The target was Nicolin 1, a subunit of the tubulin polyglutamylase complex in tetrapods. Its binding site lay across a set of β-strands, bordered by loops and a short helical stretch. The binder was a nanobody of 126 residues.

Target sequence: MALEPVPCAIKNPVVLQVGDMKTEIGRPGVLVIDVSFPHSQTTDLQAVAFKNYYTAFLTLRVQRQSSADDGSESPSKWVTCLRNFCLMPNPHAEEGSQNYFSISRHQMLCDVDQVAAMRFILRQPSPVWLHFTIEELQLFSLCQKSPQKGFPAWLSHPSPQDQPTSLHDVSIITEIGFF

Starting nanobody: QVQLVESGGGLVQAGGSLRLSCAASGRILDIYAIGWFRQAPGKEREIVGAIRYFFRTTYYADSVRGRVTISRDYAQNTVYLQMNSLKPEDTAVYYCAAMVDQYRNDPVDEENYDYWGQGTQVTVSS

Backbone model:
Amino acid sequence: MALEPVPCAIKNPVVLQVGDMKTEIGRPGVLVIDVSFPHSQTTDLQAVAFKNYYTAFLTLRVQRQSSADDGSESPSKWVTCLRNFCLMPNPHAEEGSQNYFSISRHQMLCDVDQVAAMRFILRQPSPVWLHFTIEELQLFSLCQKSPQKGFPAWLSHPSPQDQPTSLHDVSIITEIGFF
Amino acid sequence: QVQLVESGGGLVQAGGSLRLSCAASGRILDIYAIGWFRQAPGKEREIVGAIRYFFRTTYYADSVRGRVTISRDYAQNTVYLQMNSLKPEDTAVYYCAAMVDQYRNDPVDEENYDYWGQGTQVTVSS
Repeated sequence: MALEPVPCAIKNPVVLQVGDMKTEIGRPGVLVIDVSFPHSQTTDLQAVAFKNYYTAFLTLRVQRQSSADDGSESPSKWVTCLRNFCLMPNPHAEEGSQNYFSISRHQMLCDVDQVAAMRFILRQPSPVWLHFTIEELQLFSLCQKSPQKGFPAWLSHPSPQDQPTSLHDVSIITEIGFF
Repeated sequence: QVQLVESGGGLVQAGGSLRLSCAASGRILDIYAIGWFRQAPGKEREIVGAIRYFFRTTYYADSVRGRVTISRDYAQNTVYLQMNSLKPEDTAVYYCAAMVDQYRNDPVDEENYDYWGQGTQVTVSS
């Protein structure tokens, strides 16, 4: 099973405060990060990877694109596909606070094919940290077949040029301009 | 249940280059890091370098810094070790290993690696 990065747009985090005025100081709370895909595309999600920054628990919700035409009057609902996934076993201690995590499809609570949008709900119940988030977020799907794979000899050189300039987004141009 | 197979070893003259491959199969979504290790005759096994599987963050031992590059091909589930300016002291059996425990997240620590390949011999002649 071969994977490839999925191009996505990561929205600015939204801080949710409980009961009081919002503050710029990170305290126990909830942070929401929405992710969308360019050109209204969907993805068949295989893995989610990120670097933690003092988030204790992650809940992930998805909106899937419906293939049924008769359901067009109802907007897609957010479905929870990961609930309170533990990133820091003790929210008051450093363990897990800056670790790299990946979460694979088989850990998800629902189908994650044809995903049109994603919502990352970050929770930190400990007051000891000034702020929390996640960084370096990447999404992975199955690698699509490409007749041009392995064609140029220079692509076998060891320096990785797999920039997240999504080969997915440029496929139309390469198919038009190349034989 | 991760299986790792090294390839690309062989005999090379000093100053030459060699690229080793580590092909991963099985539950590859569980891999957090791939490390390259080597063991010369009569010596302890030592880290050469490592790469985080879903990220391109790499780590290199001081003894090889500037002479090796670790990269990953997402399409083939393969991690490469490119070695340049090889010296006779680089002669060793080279192993790749996989770390699958997301809470033990230090890629330079050999004890964090759960699955190991059988190794490939690299011999650098003078």

Residues are numbered sequentially along each chain, not by an antibody scheme. At the start, the nanobody's CDR1 loop lay against target M1, L3 and H106, CDR2 covered the strands around target A49 and Y100, and CDR3 reached target C86 and F101. All structures were computed, and each outcome came from a prediction model's rating of the interface, not from measurement.

## Variant 1: F55M

The CDR2 mutation F55M ranked worse than the starting design. The phenylalanine had rested against target A49, F50 and Y100, whereas the methionine variant could not be placed reliably. Methionine is hydrophobic but flexible, so the site may have needed the flat, rigid shape of a ring.

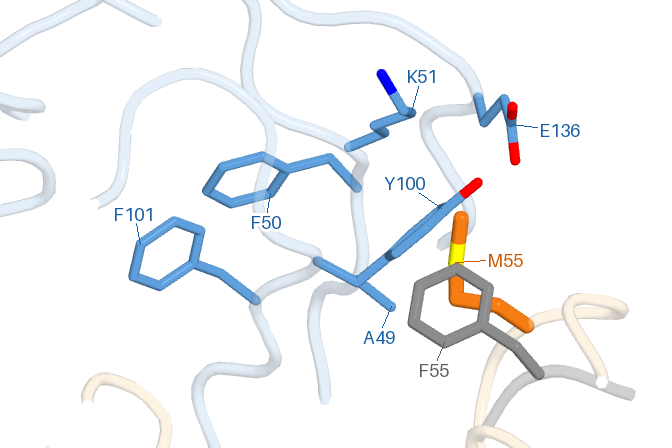
Binder F55M, with the old side chain in gray, the new one in orange, and target residues including A49, F50 and Y100 in blue. Only one of the repeated predictions is pictured each time, with dashes for its possible hydrogen bonds; some don't hold up in repeat predictions, and the text doesn't count them.

## Variant 2: Q102E

With Q102E in CDR3, the modelled interaction got weaker. The glutamine had touched target F101 and hydrogen-bonded through its backbone to target N99. Glutamate has nearly the same shape, which suggested that its charge was unwelcome, but no trustworthy pose emerged to confirm this.

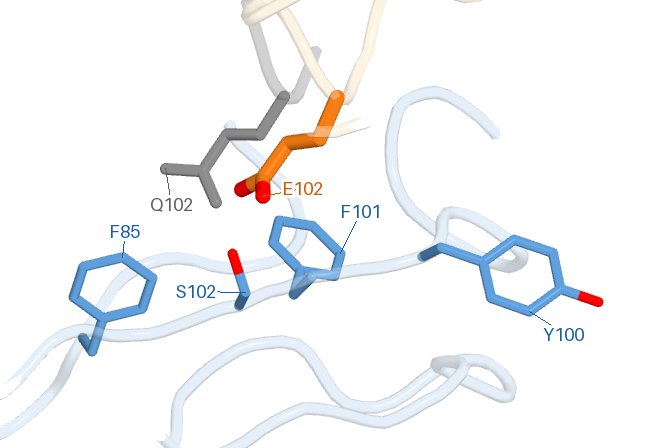
Binder Q102E, laid onto the earlier design's pose, with target F85, Y100, F101 and S102.

## Variant 3: T57Q

T57Q in CDR2 improved the modelled interface, and this variant became the working design. Threonine had only grazed target Y100, while glutamine settled against it. The longer side chain probably spanned a gap that the short, branched one could not.

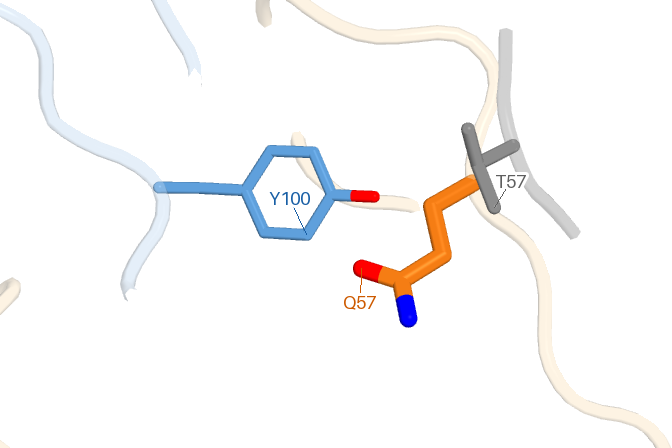
Binder T57Q beside target Y100.

## Variant 4: Q102R

Q102R was computed to be unfavorable. In the working design, binder Q102 now only brushed target F85, Y100, F101 and S102, yet replacing it left the docking uncertain. Arginine's length or positive charge may have suited this largely aromatic patch poorly.

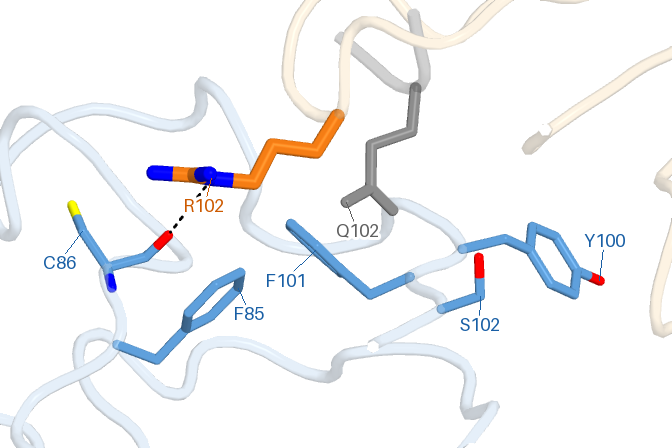
Binder Q102R with target F85, C86, Y100, F101 and S102.

## Variant 5: Q102Y

Q102Y ranked far worse than the working design. In place of glutamine's light contacts around target F85 and F101, there was no dependable arrangement to inspect. Tyrosine can pair well with aromatic neighbors, but its bulk may have been hard to accommodate here.

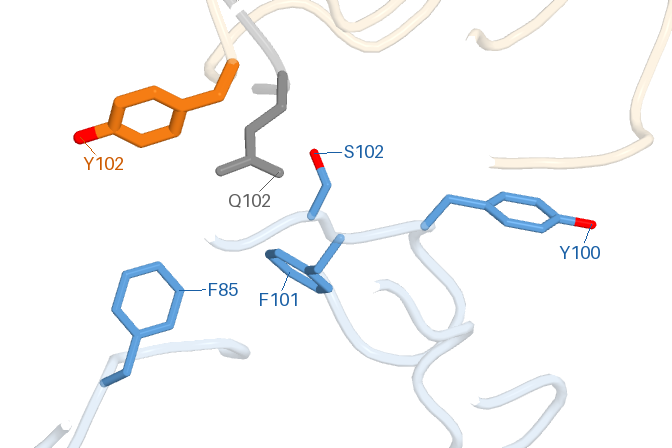
Binder Q102Y, superimposed on the earlier design's pose, with target F85, Y100, F101 and S102.

## Variant 6: P107L

The modelled interaction got stronger with P107L in CDR3, which was carried forward alongside T57Q. Neither proline nor leucine made lasting contact with the target. In CDR1, however, binder Y32 now leaned on target Y100 and hydrogen-bonded to its backbone. Proline restricts backbone geometry, so removing it may have let the loops settle differently, an indirect effect that the contacts could not establish.

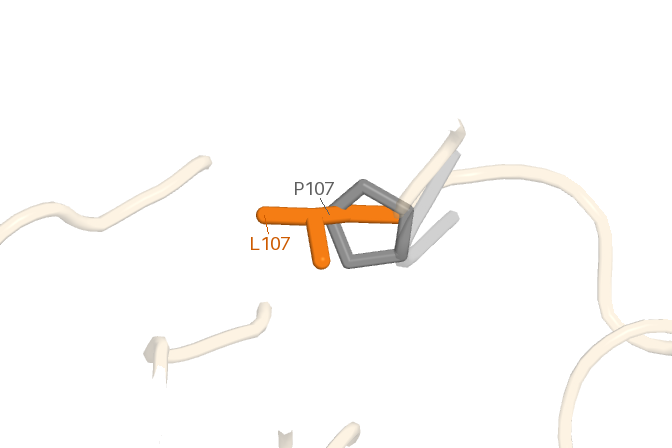
Binder P107L, with no target residue near enough to be drawn.

## Variant 7: Y32Q

Y32Q in CDR1 ranked better and joined the working design, now T57Q/P107L/Y32Q. The tyrosine's contacts with target Y100 gave way to a hydrogen bond from glutamine to target S102. CDR3 adjusted too: binder Q102 left target F101 for F85 and hydrogen-bonded to target Q107, while binder Y103 also reached F85. A slim amide is a natural partner for a serine hydroxyl, though the benefit could also have come from the reseated CDR3.

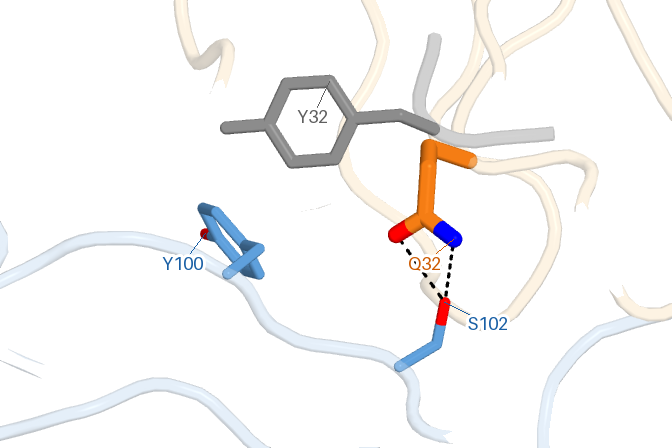
Binder Y32Q with target Y100 and S102.

## Variant 8: Q102Y

When Q102Y was tried on this newer working design, the modelled interface deteriorated. Tyrosine lay against target F85 and F101 and made a backbone hydrogen bond with target N99, but glutamine's bonds to target Q107 and the S102 backbone disappeared. Although binder Y103 gained target P89, binder L29 and N77 lost their contacts with target M1, and binder Y74 lost its backbone bond to target L3. Fitting the ring apparently disturbed distant parts of the interface.

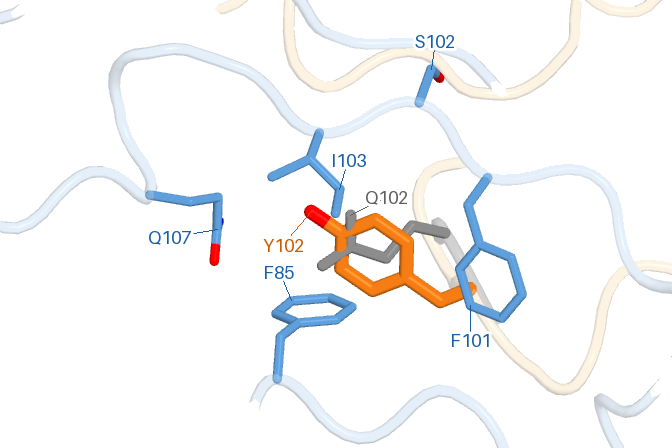
Binder Q102Y among target F85, F101, S102, I103 and Q107.

## Variant 9: Q32I

Q32I weakened the modelled interaction. Isoleucine's side chain cannot hydrogen-bond to target S102, and it merely skimmed that residue and target Y100. Binder Q102 also lost target F85 and Q107, and binder F55 lost target F101. New packing elsewhere, such as binder Y103 against target L87, seemingly did not make up for these losses.

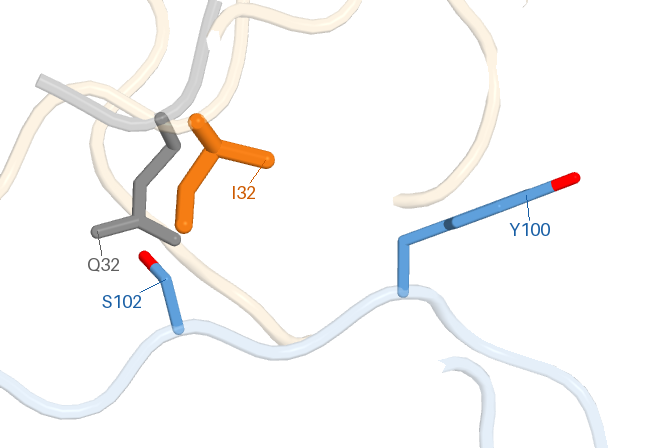
Binder Q32I next to target Y100 and S102.

## Variant 10: R52T

The CDR2 mutation R52T was computed to be highly unfavorable. Arginine had lain against target Y100, and with threonine the nanobody had no convincing placement. Arginine's long chain and flat guanidinium group suit an aromatic partner, and threonine was probably too short to substitute.

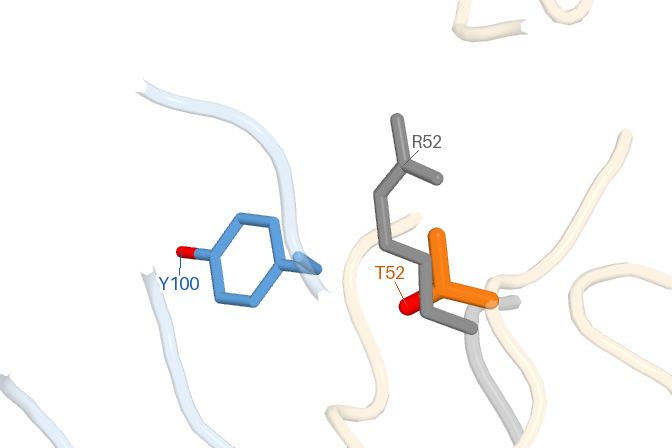
Binder R52T beside target Y100.

## Variant 11: F54M

F54M, also in CDR2, ranked worse. Phenylalanine had contacted target L3, A47, S102 and F140. Methionine kept L3 and F140 and reached A49, but gave up A47 and S102. The hydrogen bonds from binder Q32 to target S102 and from binder N105 to target N99 vanished as well, suggesting that the ring both covered a hydrophobic patch and helped position the other loops.

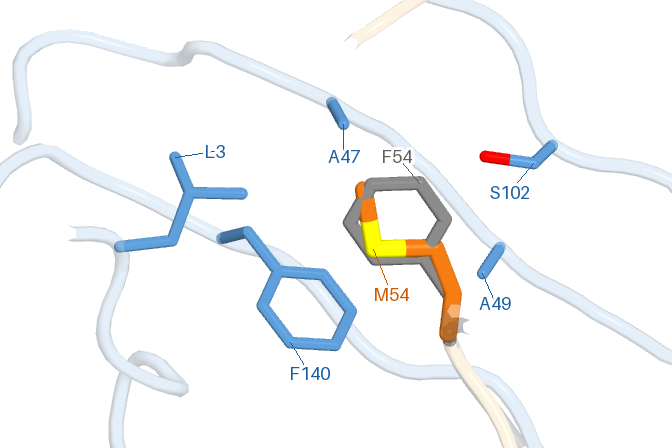
Binder F54M with target L3, A47, A49, S102 and F140.

## Variant 12: Y103F

Y103F in CDR3 left the modelled interface about as good as before, and the working design kept its tyrosine. Phenylalanine preserved the packing against target F85 and F101 but lacked the hydroxyl that had bonded to the backbone of target C86. The ring therefore seemed to supply most of this position's value.

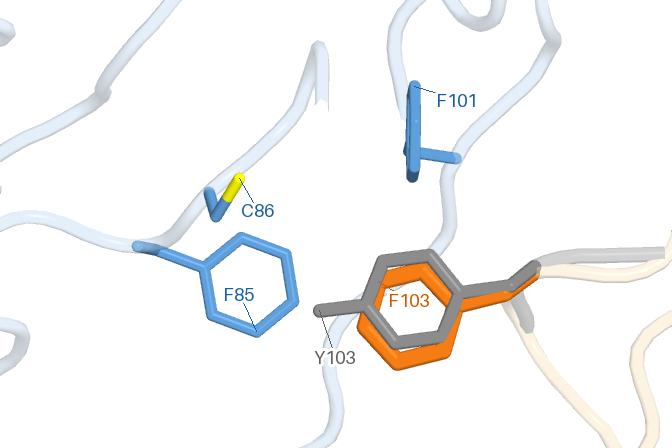
Binder Y103F with target F85, C86 and F101.

## Variant 13: L29G

The modelled interface deteriorated with L29G in CDR1. Leucine had nestled among target M1, L3, Q46, S104 and H106, whereas glycine made only glancing contact with target L3, A47 and S104. Binder F54 picked up target A49, but removing the leucine side chain likely left a gap and may have loosened the loop.

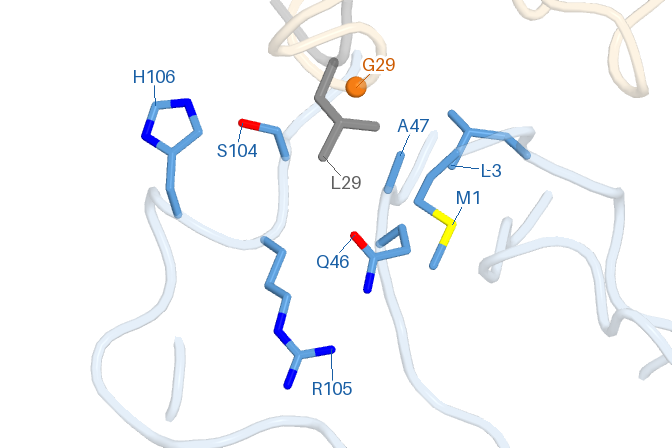
Binder L29G with target residues including M1, L3, Q46, S104 and H106.

## Variant 14: F55Y

With F55Y, the modelled interaction got much weaker. Tyrosine retained the packing against target A49, F50 and Y100 and added hydrogen bonds to the backbone of target F50, K51 and F101. Packing against F101 was lost, as was the bond from binder Q32 to target S102. These contacts did not explain so large a drop, although burying a hydroxyl can cost more than its new bonds repay.

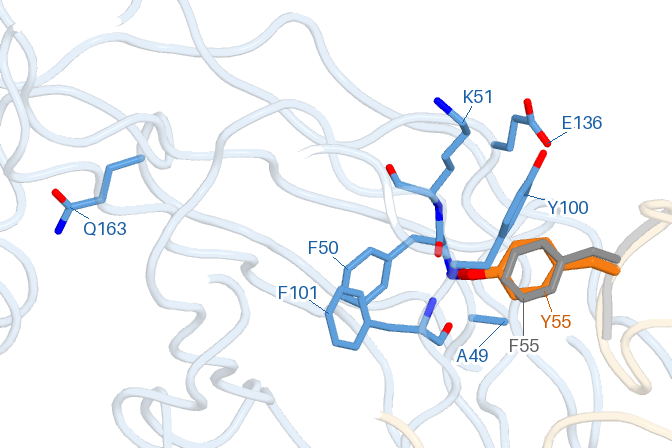
Binder F55Y with target residues including A49, F50, K51, Y100 and F101.

## Variant 15: F55W

F55W ranked far worse than the working design. Tryptophan kept all of phenylalanine's partners and added target S102, while binder F54 gained target A49. In CDR3, however, binder Y103 parted from target F85, and binder N105 lost its hydrogen bond to target N99. The larger ring may have shifted the nanobody, consistent with a site that favored phenylalanine's particular size and shape.

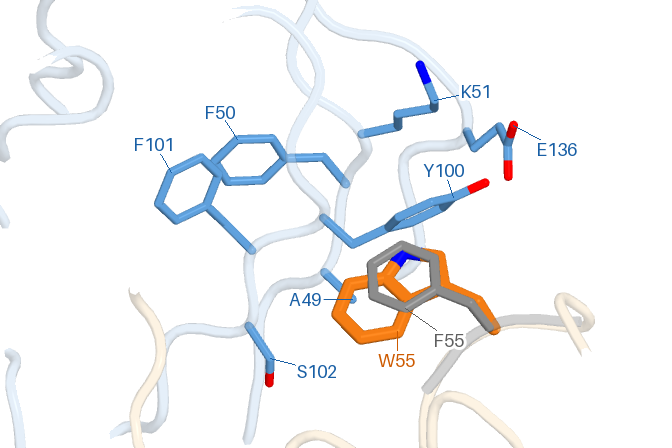
Binder F55W with target residues including A49, F50, Y100, F101 and S102.

## The final design and what the predictions favored

The best design was Y32Q/T57Q/P107L, which ranked far better than the start and had a confidently predicted interface.

Final sequence: QVQLVESGGGLVQAGGSLRLSCAASGRILDIQAIGWFRQAPGKEREIVGAIRYFFRQTYYADSVRGRVTISRDYAQNTVYLQMNSLKPEDTAVYYCAAMVDQYRNDLVDEENYDYWGQGTQVTVSS

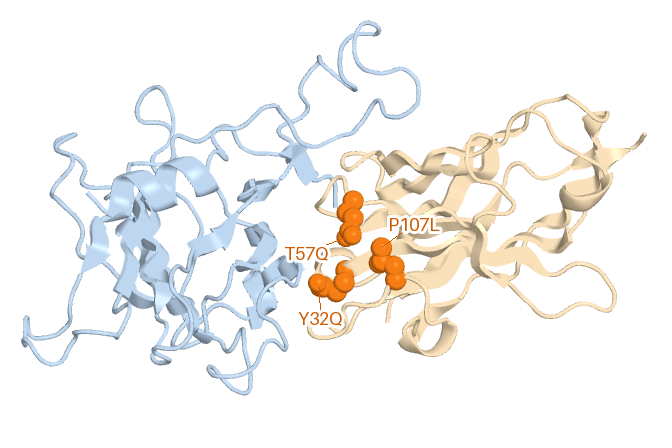
The whole final complex, with the target in pale blue, the binder in pale orange and the side chains that differ from the start as orange spheres.

The predictions favored a closely fitted hydrophobic center: binder L29 among target M1, L3 and H106, binder F54 against target L3 and F140, and binder F55 against target A49, F50, Y100 and F101. Beside target Y100, they preferred long side chains, R52 and Q57 in the binder, over threonine. Framework residues Y74 and N77 hydrogen-bonded to the target's N-terminal backbone, but their importance went untested.

Neutral amides were favored at binder positions 32 and 102, where they hydrogen-bonded around target S102 and Q107. At binder 103, tyrosine and phenylalanine served about equally against target F85 and F101. Leucine outranked proline at binder 107 without steady target contact.

The predictions argued against methionine at binder 54 or 55, a hydroxyl or larger ring at 55, shortening 29 or 52, isoleucine at 32, and charge or aromatic bulk at 102. Extra contacts at a mutated residue did not guarantee a better rank, particularly when others were lost elsewhere in the interface.